Mutations in an antibody Fv against a Roseibium Rap1a/Tai family immunity protein

The target was a Rap1a/Tai family immunity protein from Roseibium, possibly a single domain of it: MRTFGLAVAACALVTLMDAKPAHALSGNDLFSACQYGRPVSKDVCYGYVVGALAQISAGRQQAQRDGTDYPWNICISNEYSYKQYVELFVAYLGDNKAQRHIDASWLFLSAMEDAIPCN

The starting Fv, numbered sequentially along each chain, was: VH: EVQLVQSGAEVKKPGSSVKVSCKASGGGISLDGISWVRQAPGQGLEWMGGIISLIGMINYAQKFQGRVTITADESTSTAYMELSSLRSEDTAVYYCARRDLWSDDPSVSSYSWGQGTLVTVSS VL: NFMLTQPHSVSESPGKTVTISCTRSSGSIRKEYVYWYQQRPGSAPTTVIYRDDERPSGVPDRFSGSIDSSSNSASLTISGLKTEDEADYYCQSTDVSRQQLVFGGGTKLTVL

Structure prediction before any mutation:
Amino acid sequence: MRTFGLAVAACALVTLMDAKPAHALSGNDLFSACQYGRPVSKDVCYGYVVGALAQISAGRQQAQRDGTDYPWNICISNEYSYKQYVELFVAYLGDNKAQRHIDASWLFLSAMEDAIPCN
Amino acid sequence: EVQLVQSGAEVKKPGSSVKVSCKASGGGISLDGISWVRQAPGQGLEWMGGIISLIGMINYAQKFQGRVTITADESTSTAYMELSSLRSEDTAVYYCARRDLWSDDPSVSSYSWGQGTLVTVSS
Amino acid sequence: NFMLTQPHSVSESPGKTVTISCTRSSGSIRKEYVYWYQQRPGSAPTTVIYRDDERPSGVPDRFSGSIDSSSNSASLTISGLKTEDEADYYCQSTDVSRQQLVFGGGTKLTVL
Repeated sequence: MRTFGLAVAACALVTLMDAKPAHALSGNDLFSACQYGRPVSKDVCYGYVVGALAQISAGRQQAQRDGTDYPWNICISNEYSYKQYVELFVAYLGDNKAQRHIDASWLFLSAMEDAIPCN
Repeated sequence: EVQLVQSGAEVKKPGSSVKVSCKASGGGISLDGISWVRQAPGQGLEWMGGIISLIGMINYAQKFQGRVTITADESTSTAYMELSSLRSEDTAVYYCARRDLWSDDPSVSSYSWGQGTLVTVSS
Repeated sequence: NFMLTQPHSVSESPGKTVTISCTRSSGSIRKEYVYWYQQRPGSAPTTVIYRDDERPSGVPDRFSGSIDSSSNSASLTISGLKTEDEADYYCQSTDVSRQQLVFGGGTKLTVL
């Protein structure tokens, strides 16, 4: 019992003392994750991009249901692989170094609007 | 290799609807791009629309907007295409086609096609 | 939407080389990838060229794809023609701004 309690307390103290502030992922975080060749970095990068694409689609559907205009001029292709979206995002981040510190979600929307606008 | 098995041939009257199914073997379809393409006798390939379930994206060819409905059921790994208000000129073979959007390998990232479903619309 | 224009038919003798063109009517052919499909009589299409010039596994290396920006076209080239290459061939690209897939009209290859 005492050794189990010490282990739990040590984990709790380490967690509390080392807890990082919650923050949104920045463009720098994604620029790093999307260019590093380790498997876990690729999963983080692709998961973020797929999730962001899903949010764009959900936002368009919500605007349609509400009878409003979706504010971003982005046309997602049935034919793009997820890697192609990653490449567009990385290229944008590379070209926009001064802005990479802001939220990755804003930068992703800007990157897609730049690369794949509708008519 | 993923294989696509479509529902059987159908004979339909003008003004009715048809729903063609496309079942994928070897796992779910949510990560993939699924397209529906038809071919009238002696004619070329004509895109009707497509779906990517993972991101909730559905697009229809302008010619079929309002008549075509594309859906997917991930629990059965099956995509569907329904065409309403059938006319004789809708007589065609209807194909589903699938791309793996996750991979860069040309052997799985290129379209894999179902066997086709003949729909005959006769008065 | 832009159109992809293919010759209606081409023919060539076994052992020779044939080139099938696919010309984009507006906007650059390089803006989006081009795919090529083979359809033998009575069969579903199969992919022979992926992303302009890549071959899926199992496609012979005598099939090649290329892009020519000056003529705004893609080409499918089949060298060492065999009678089994007799089929219809379709190019396909994407009109992303309209979220539409675009097929060429198809080319009937006859091997004489």

All structures and binding effects described here were predicted by computation, and none is an experimental finding.

The first design, light-chain T94K, was predicted to be strongly deleterious. The threonine, in CDR-L3, had packed against target E79. Lysine might seem a natural partner for glutamate, but the mutant could not be placed reliably on the target, perhaps because the longer side chain lacked room. The starting Fv remained the best design so far.

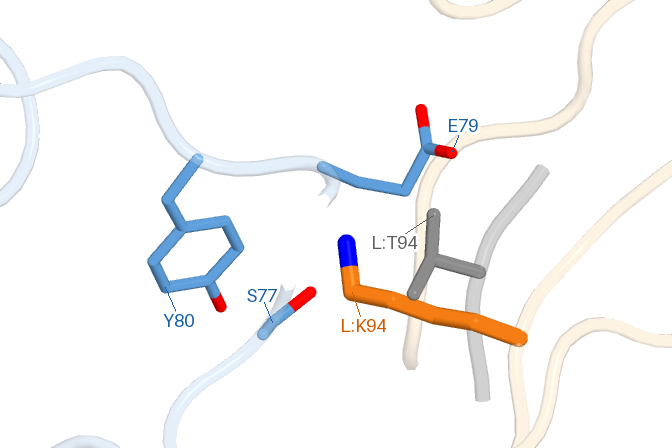
Light-chain T94K beside target S77, E79 and Y80, with the old side chain in gray, the new one in orange and target residues in blue. These views use one predicted model apiece and draw its polar contacts as dashes; the text follows the consensus of the predictions, so the two can differ.

Heavy-chain D104Y and light-chain S97F, made together, were predicted to be strongly deleterious and were dropped. The aspartate had formed a salt bridge with target K83, while the serine had lain against target C118 and N119, sharing a backbone hydrogen bond with the latter. No dependable binding mode emerged, and this design could not separate the two mutations.

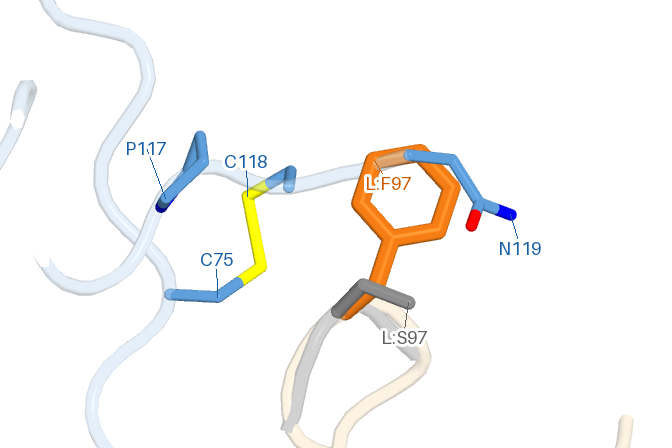
Light-chain S97F, laid onto the earlier design's pose, near target C75, P117, C118 and N119.

For light-chain Y33Q, the predicted effect was neutral. The CDR-L1 tyrosine had rested on target Q84, and glutamine hydrogen-bonded to that residue instead, while light-chain R51 lost its packing there. The new polar contact may have roughly offset the lost packing. Tyrosine was retained.

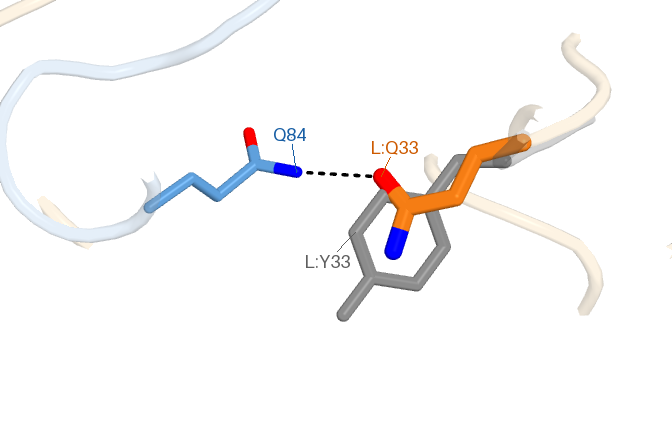
Light-chain Y33Q next to target Q84.

Heavy-chain R99L was predicted to be highly deleterious and was discarded. This CDR-H3 arginine had held target E79 through a salt bridge, packing and a hydrogen bond to its backbone. A leucine side chain offers neither charge nor hydrogen bonds, which probably explains why the modelled complex became uncertain.

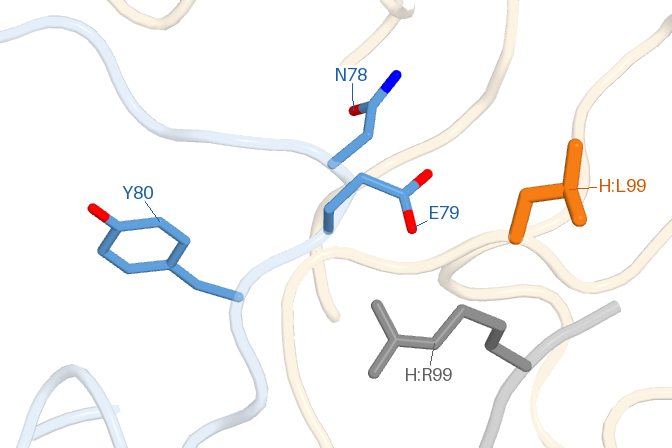
Heavy-chain R99L, superposed on the earlier design's pose, with target N78, E79 and Y80.

Heavy-chain D104Q came out neutral in the prediction and was not kept. The salt bridge to target K83 gave way to packing on target Y46, and light-chain R51 no longer packed against target Q84. The charge pair at this CDR-H3 position therefore appeared to be replaceable.

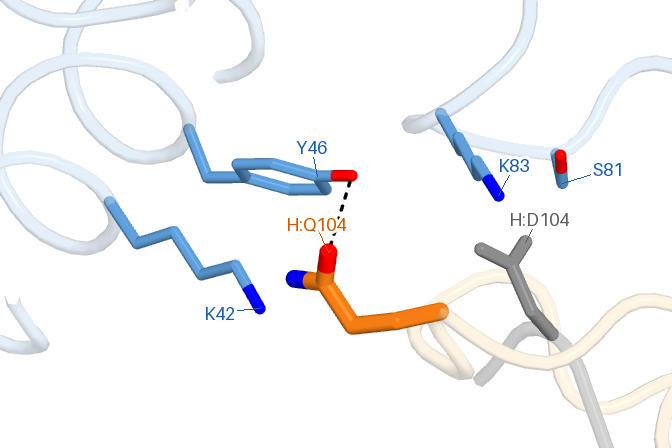
Heavy-chain D104Q among target K42, Y46, S81 and K83.

A strongly deleterious effect was predicted for heavy-chain I55D, so it was set aside. The CDR-H2 isoleucine had sat against L53 and A54 on a target helix, with its backbone hydrogen-bonded to target S57. The mutant had no well-defined placement, plausibly because burying a carboxylate against nonpolar side chains is costly.

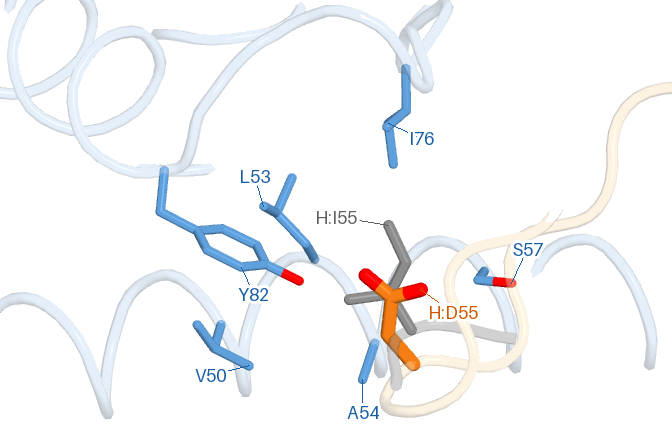
Heavy-chain I55D facing target L53, A54, S57 and their neighbours.

Light-chain Y33T was predicted to be neutral and was not adopted. The short threonine hardly reached target Q84, where the tyrosine ring had packed. Elsewhere, heavy-chain D104 gained a salt bridge to target K42 and a hydrogen bond to target Y46, while heavy-chain R99 lost packing on target E79. As with glutamine at this position, the ring seemed dispensable.

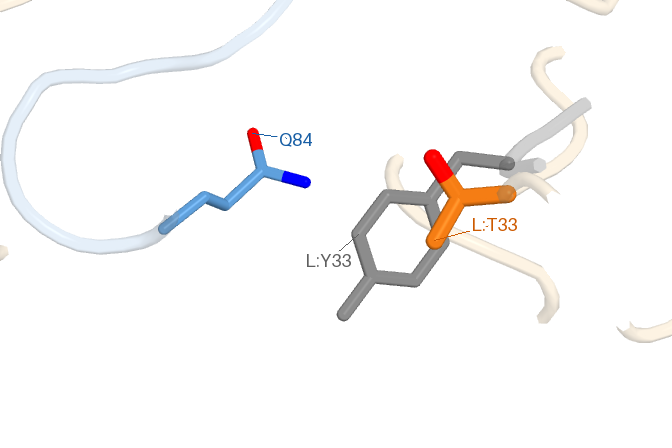
Light-chain Y33T alongside target Q84.

The pairing of heavy-chain R99G with light-chain R98N was predicted to be strongly deleterious and went no further. The heavy-chain arginine had been salt-bridged to target E79, whereas the light-chain one had only grazed target N119. The mutant gave no trustworthy structure. Given the earlier leucine result, losing heavy-chain R99 was the likelier cause, although neither mutation was tested alone.

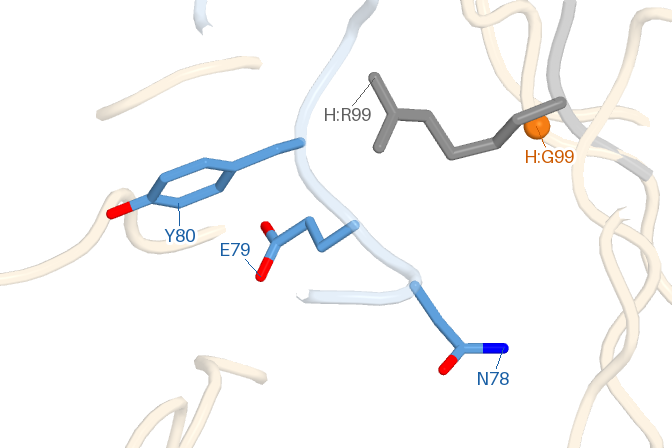
Heavy-chain R99G near target N78, E79 and Y80.

On its own, heavy-chain D104Y was predicted to be neutral, leaving the best design so far unchanged. Tyrosine gave up the salt bridge but lay against target K42, Y46 and K83, so packing again seemed able to stand in for charge. This suggested that the earlier loss with light-chain S97F came from the phenylalanine or from the combination.

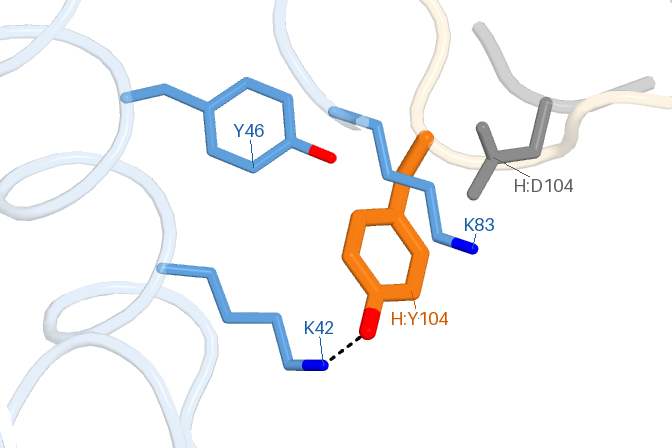
Heavy-chain D104Y with target K42, Y46 and K83, the old binder laid onto the new pose.

Light-chain Q99D was predicted to be severely deleterious and was rejected. The CDR-L3 glutamine had packed against target C75 and hydrogen-bonded to the backbone of target I76. Aspartate is shorter, charged and lacks the amide's hydrogen-bond donor, any of which could explain why the binding mode was left unresolved.

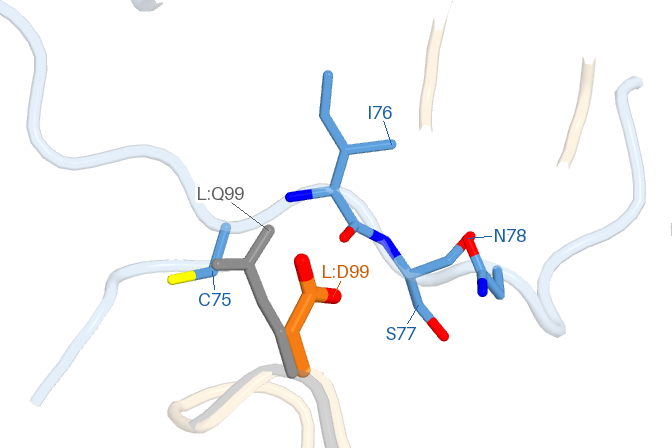
Light-chain Q99D beside target C75, I76, S77 and N78.

Heavy-chain I52M was predicted to be beneficial. Isoleucine at this CDR-H2 position had touched only target N78, whereas methionine spread over target I76, S77, N78 and Y82, and heavy-chain I55 also reached target Y82. The longer, flexible side chain apparently fitted this surface well enough to outweigh packing lost by heavy-chain M57 and R99. This became the best design so far.

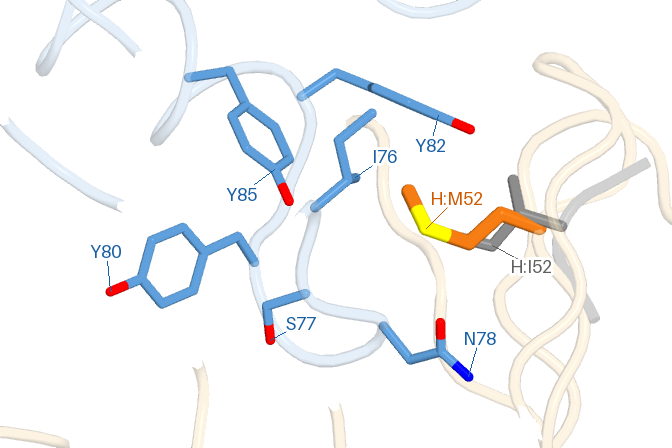
Heavy-chain I52M with target residues including I76, S77, N78 and Y82.

Added to that design, heavy-chain G33S was predicted to be beneficial. The CDR-H1 glycine had made no lasting contact, but serine packed against target N78 and hydrogen-bonded to it. A small hydroxyl group suits an asparagine amide, and this probably compensated for the loss of backbone hydrogen bonds from heavy-chain I55 and G56 to target S57. The mutation was carried forward with heavy-chain I52M.

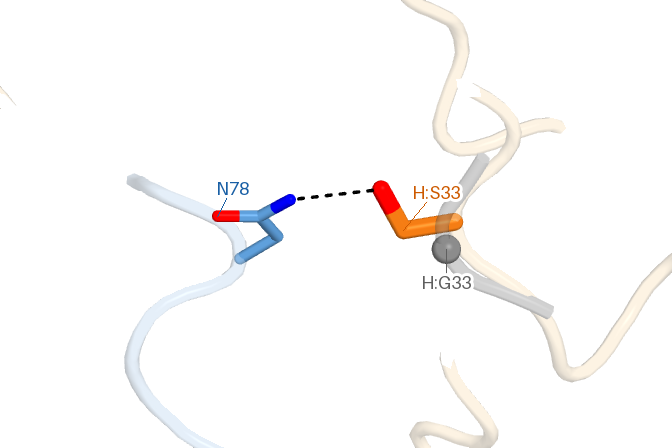
Heavy-chain G33S next to target N78.

At the same position, heavy-chain S33R was predicted to be deleterious. Arginine still packed on target N78, now hydrogen-bonding to its backbone, and added a salt bridge to target E79. However, heavy-chain Y111 lost its hydrogen bond to target N78, and heavy-chain M52 and R99 lost packing on the same loop. The bulky side chain may have disturbed its neighbours, and serine stayed.

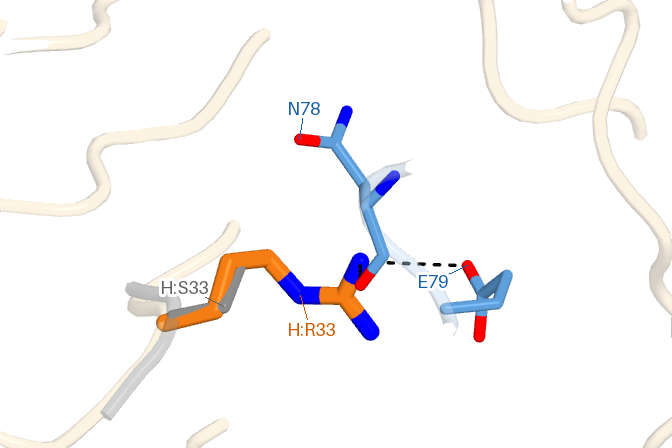
Heavy-chain S33R near target N78 and E79.

The prediction for heavy-chain I55M was deleterious, and it was not kept. Methionine preserved the isoleucine's contacts with target L53, A54, I76 and Y82, reached target V50 and restored the backbone hydrogen bond to target S57. Yet heavy-chain M52 lost its contact with target Y82, and heavy-chain R99 lost its packing and hydrogen bond at target E79. The local gains seemed to come at the expense of the fit elsewhere.

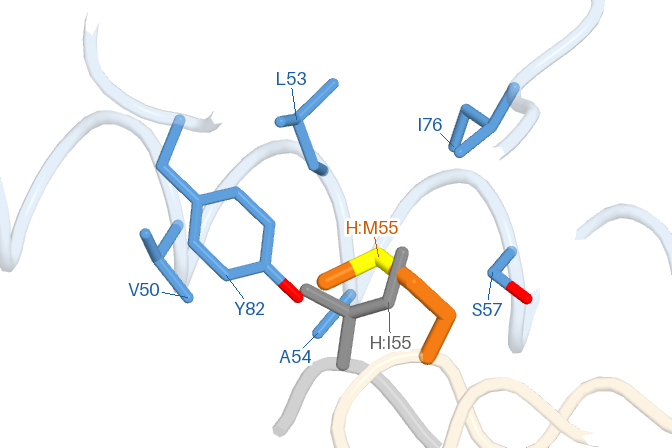
Heavy-chain I55M among target V50, L53, A54, S57, I76 and Y82.

Heavy-chain I55L combined with light-chain R51N was predicted to be deleterious. Leucine kept target L53, A54 and Y82 but missed I76, and heavy-chain M52 again came away from target Y82. In CDR-L2, the shorter asparagine lost the arginine's hydrogen bond to target Q84. Either mutation could have been responsible, and both were dropped.

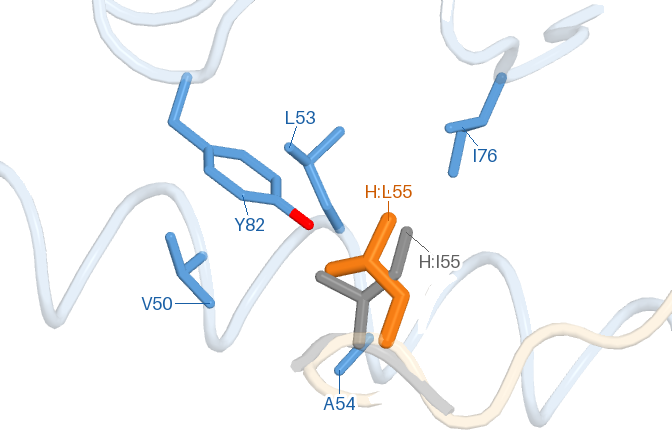
Heavy-chain I55L facing target V50, L53, A54, I76 and Y82.

Together, heavy-chain W102G and light-chain E32N were predicted to be beneficial. The CDR-H3 tryptophan had packed on target Y46, and glycine made no persistent contact. The CDR-L1 glutamate had by now come close to the like-charged target E79, which the neutral asparagine only brushed. Heavy-chain R99 shifted its packing and hydrogen bonding from target E79 toward N78, and heavy-chain L31 gained packing on target Y82. Relief of repulsion, removal of a bulky ring or both may have helped. Both mutations joined the best design so far.

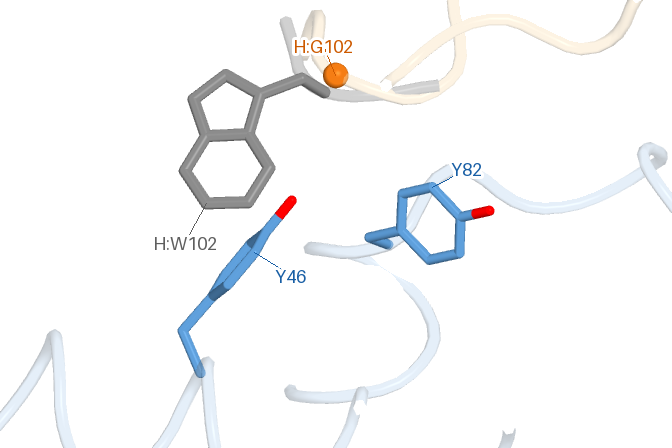
Heavy-chain W102G beside target Y46 and Y82.

Light-chain L101W was predicted to be neutral and was not retained. The CDR-L3 leucine no longer had a consistent target contact, and tryptophan added a hydrogen bond to target N78. Heavy-chain R99 and Y111 each lost a hydrogen bond to that residue, so the target asparagine seemed merely to exchange partners.

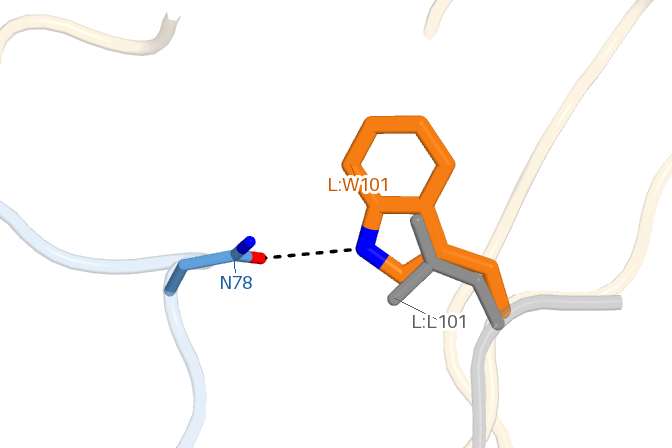
Light-chain L101W alongside target N78.

The best design overall carried heavy-chain G33S, I52M and W102G with light-chain E32N. It was predicted to bind far better than the starting Fv, through a confidently modelled interface. Its sequence was: VH: EVQLVQSGAEVKKPGSSVKVSCKASGGGISLDSISWVRQAPGQGLEWMGGIMSLIGMINYAQKFQGRVTITADESTSTAYMELSSLRSEDTAVYYCARRDLGSDDPSVSSYSWGQGTLVTVSS VL: NFMLTQPHSVSESPGKTVTISCTRSSGSIRKNYVYWYQQRPGSAPTTVIYRDDERPSGVPDRFSGSIDSSSNSASLTISGLKTEDEADYYCQSTDVSRQQLVFGGGTKLTVL

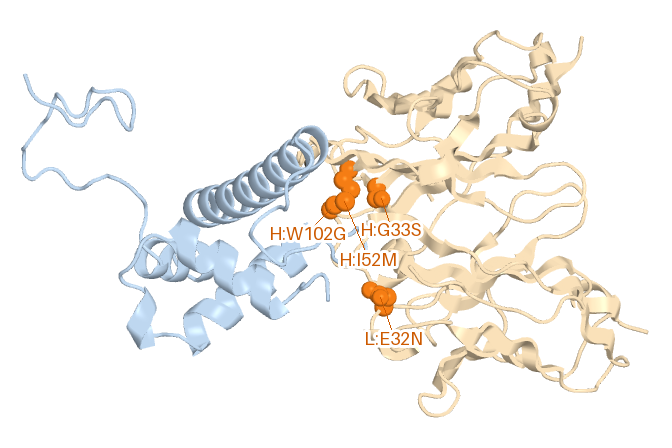
The whole final complex, with the target in pale blue, the binder in pale orange and side chains that differ from the start as orange spheres.

The predictions favored a binder that met the target loop from C75 to E79 with well-placed polar groups and covered nearby target V50, L53, A54 and Y82 with nonpolar ones. Around target N78, this meant a small hydrogen-bonding side chain at heavy-chain S33, supported by heavy-chain R99 and Y111, while light-chain Q99 bonded to the backbone of target I76. The nonpolar cover came from a flexible methionine at heavy-chain 52, a branched isoleucine at heavy-chain 55, and heavy-chain L31, L54 and L101. A neutral light-chain 32 and a glycine at heavy-chain 102 were favored as a pair, while heavy-chain 104 and light-chain 33 and 101 tolerated the single mutations tried.

The predictions disfavored replacing heavy-chain R99, placing aspartate at heavy-chain 55 or light-chain 99, and putting long basic side chains at light-chain 94 or heavy-chain 33, even with target E79 nearby. Methionine at heavy-chain 55 was also unfavorable, and light-chain S97F, light-chain R51N and heavy-chain I55L remained suspect from paired mutations only. Extra contacts at a mutated position did not guarantee a predicted benefit, and had to be weighed against what its neighbours lost.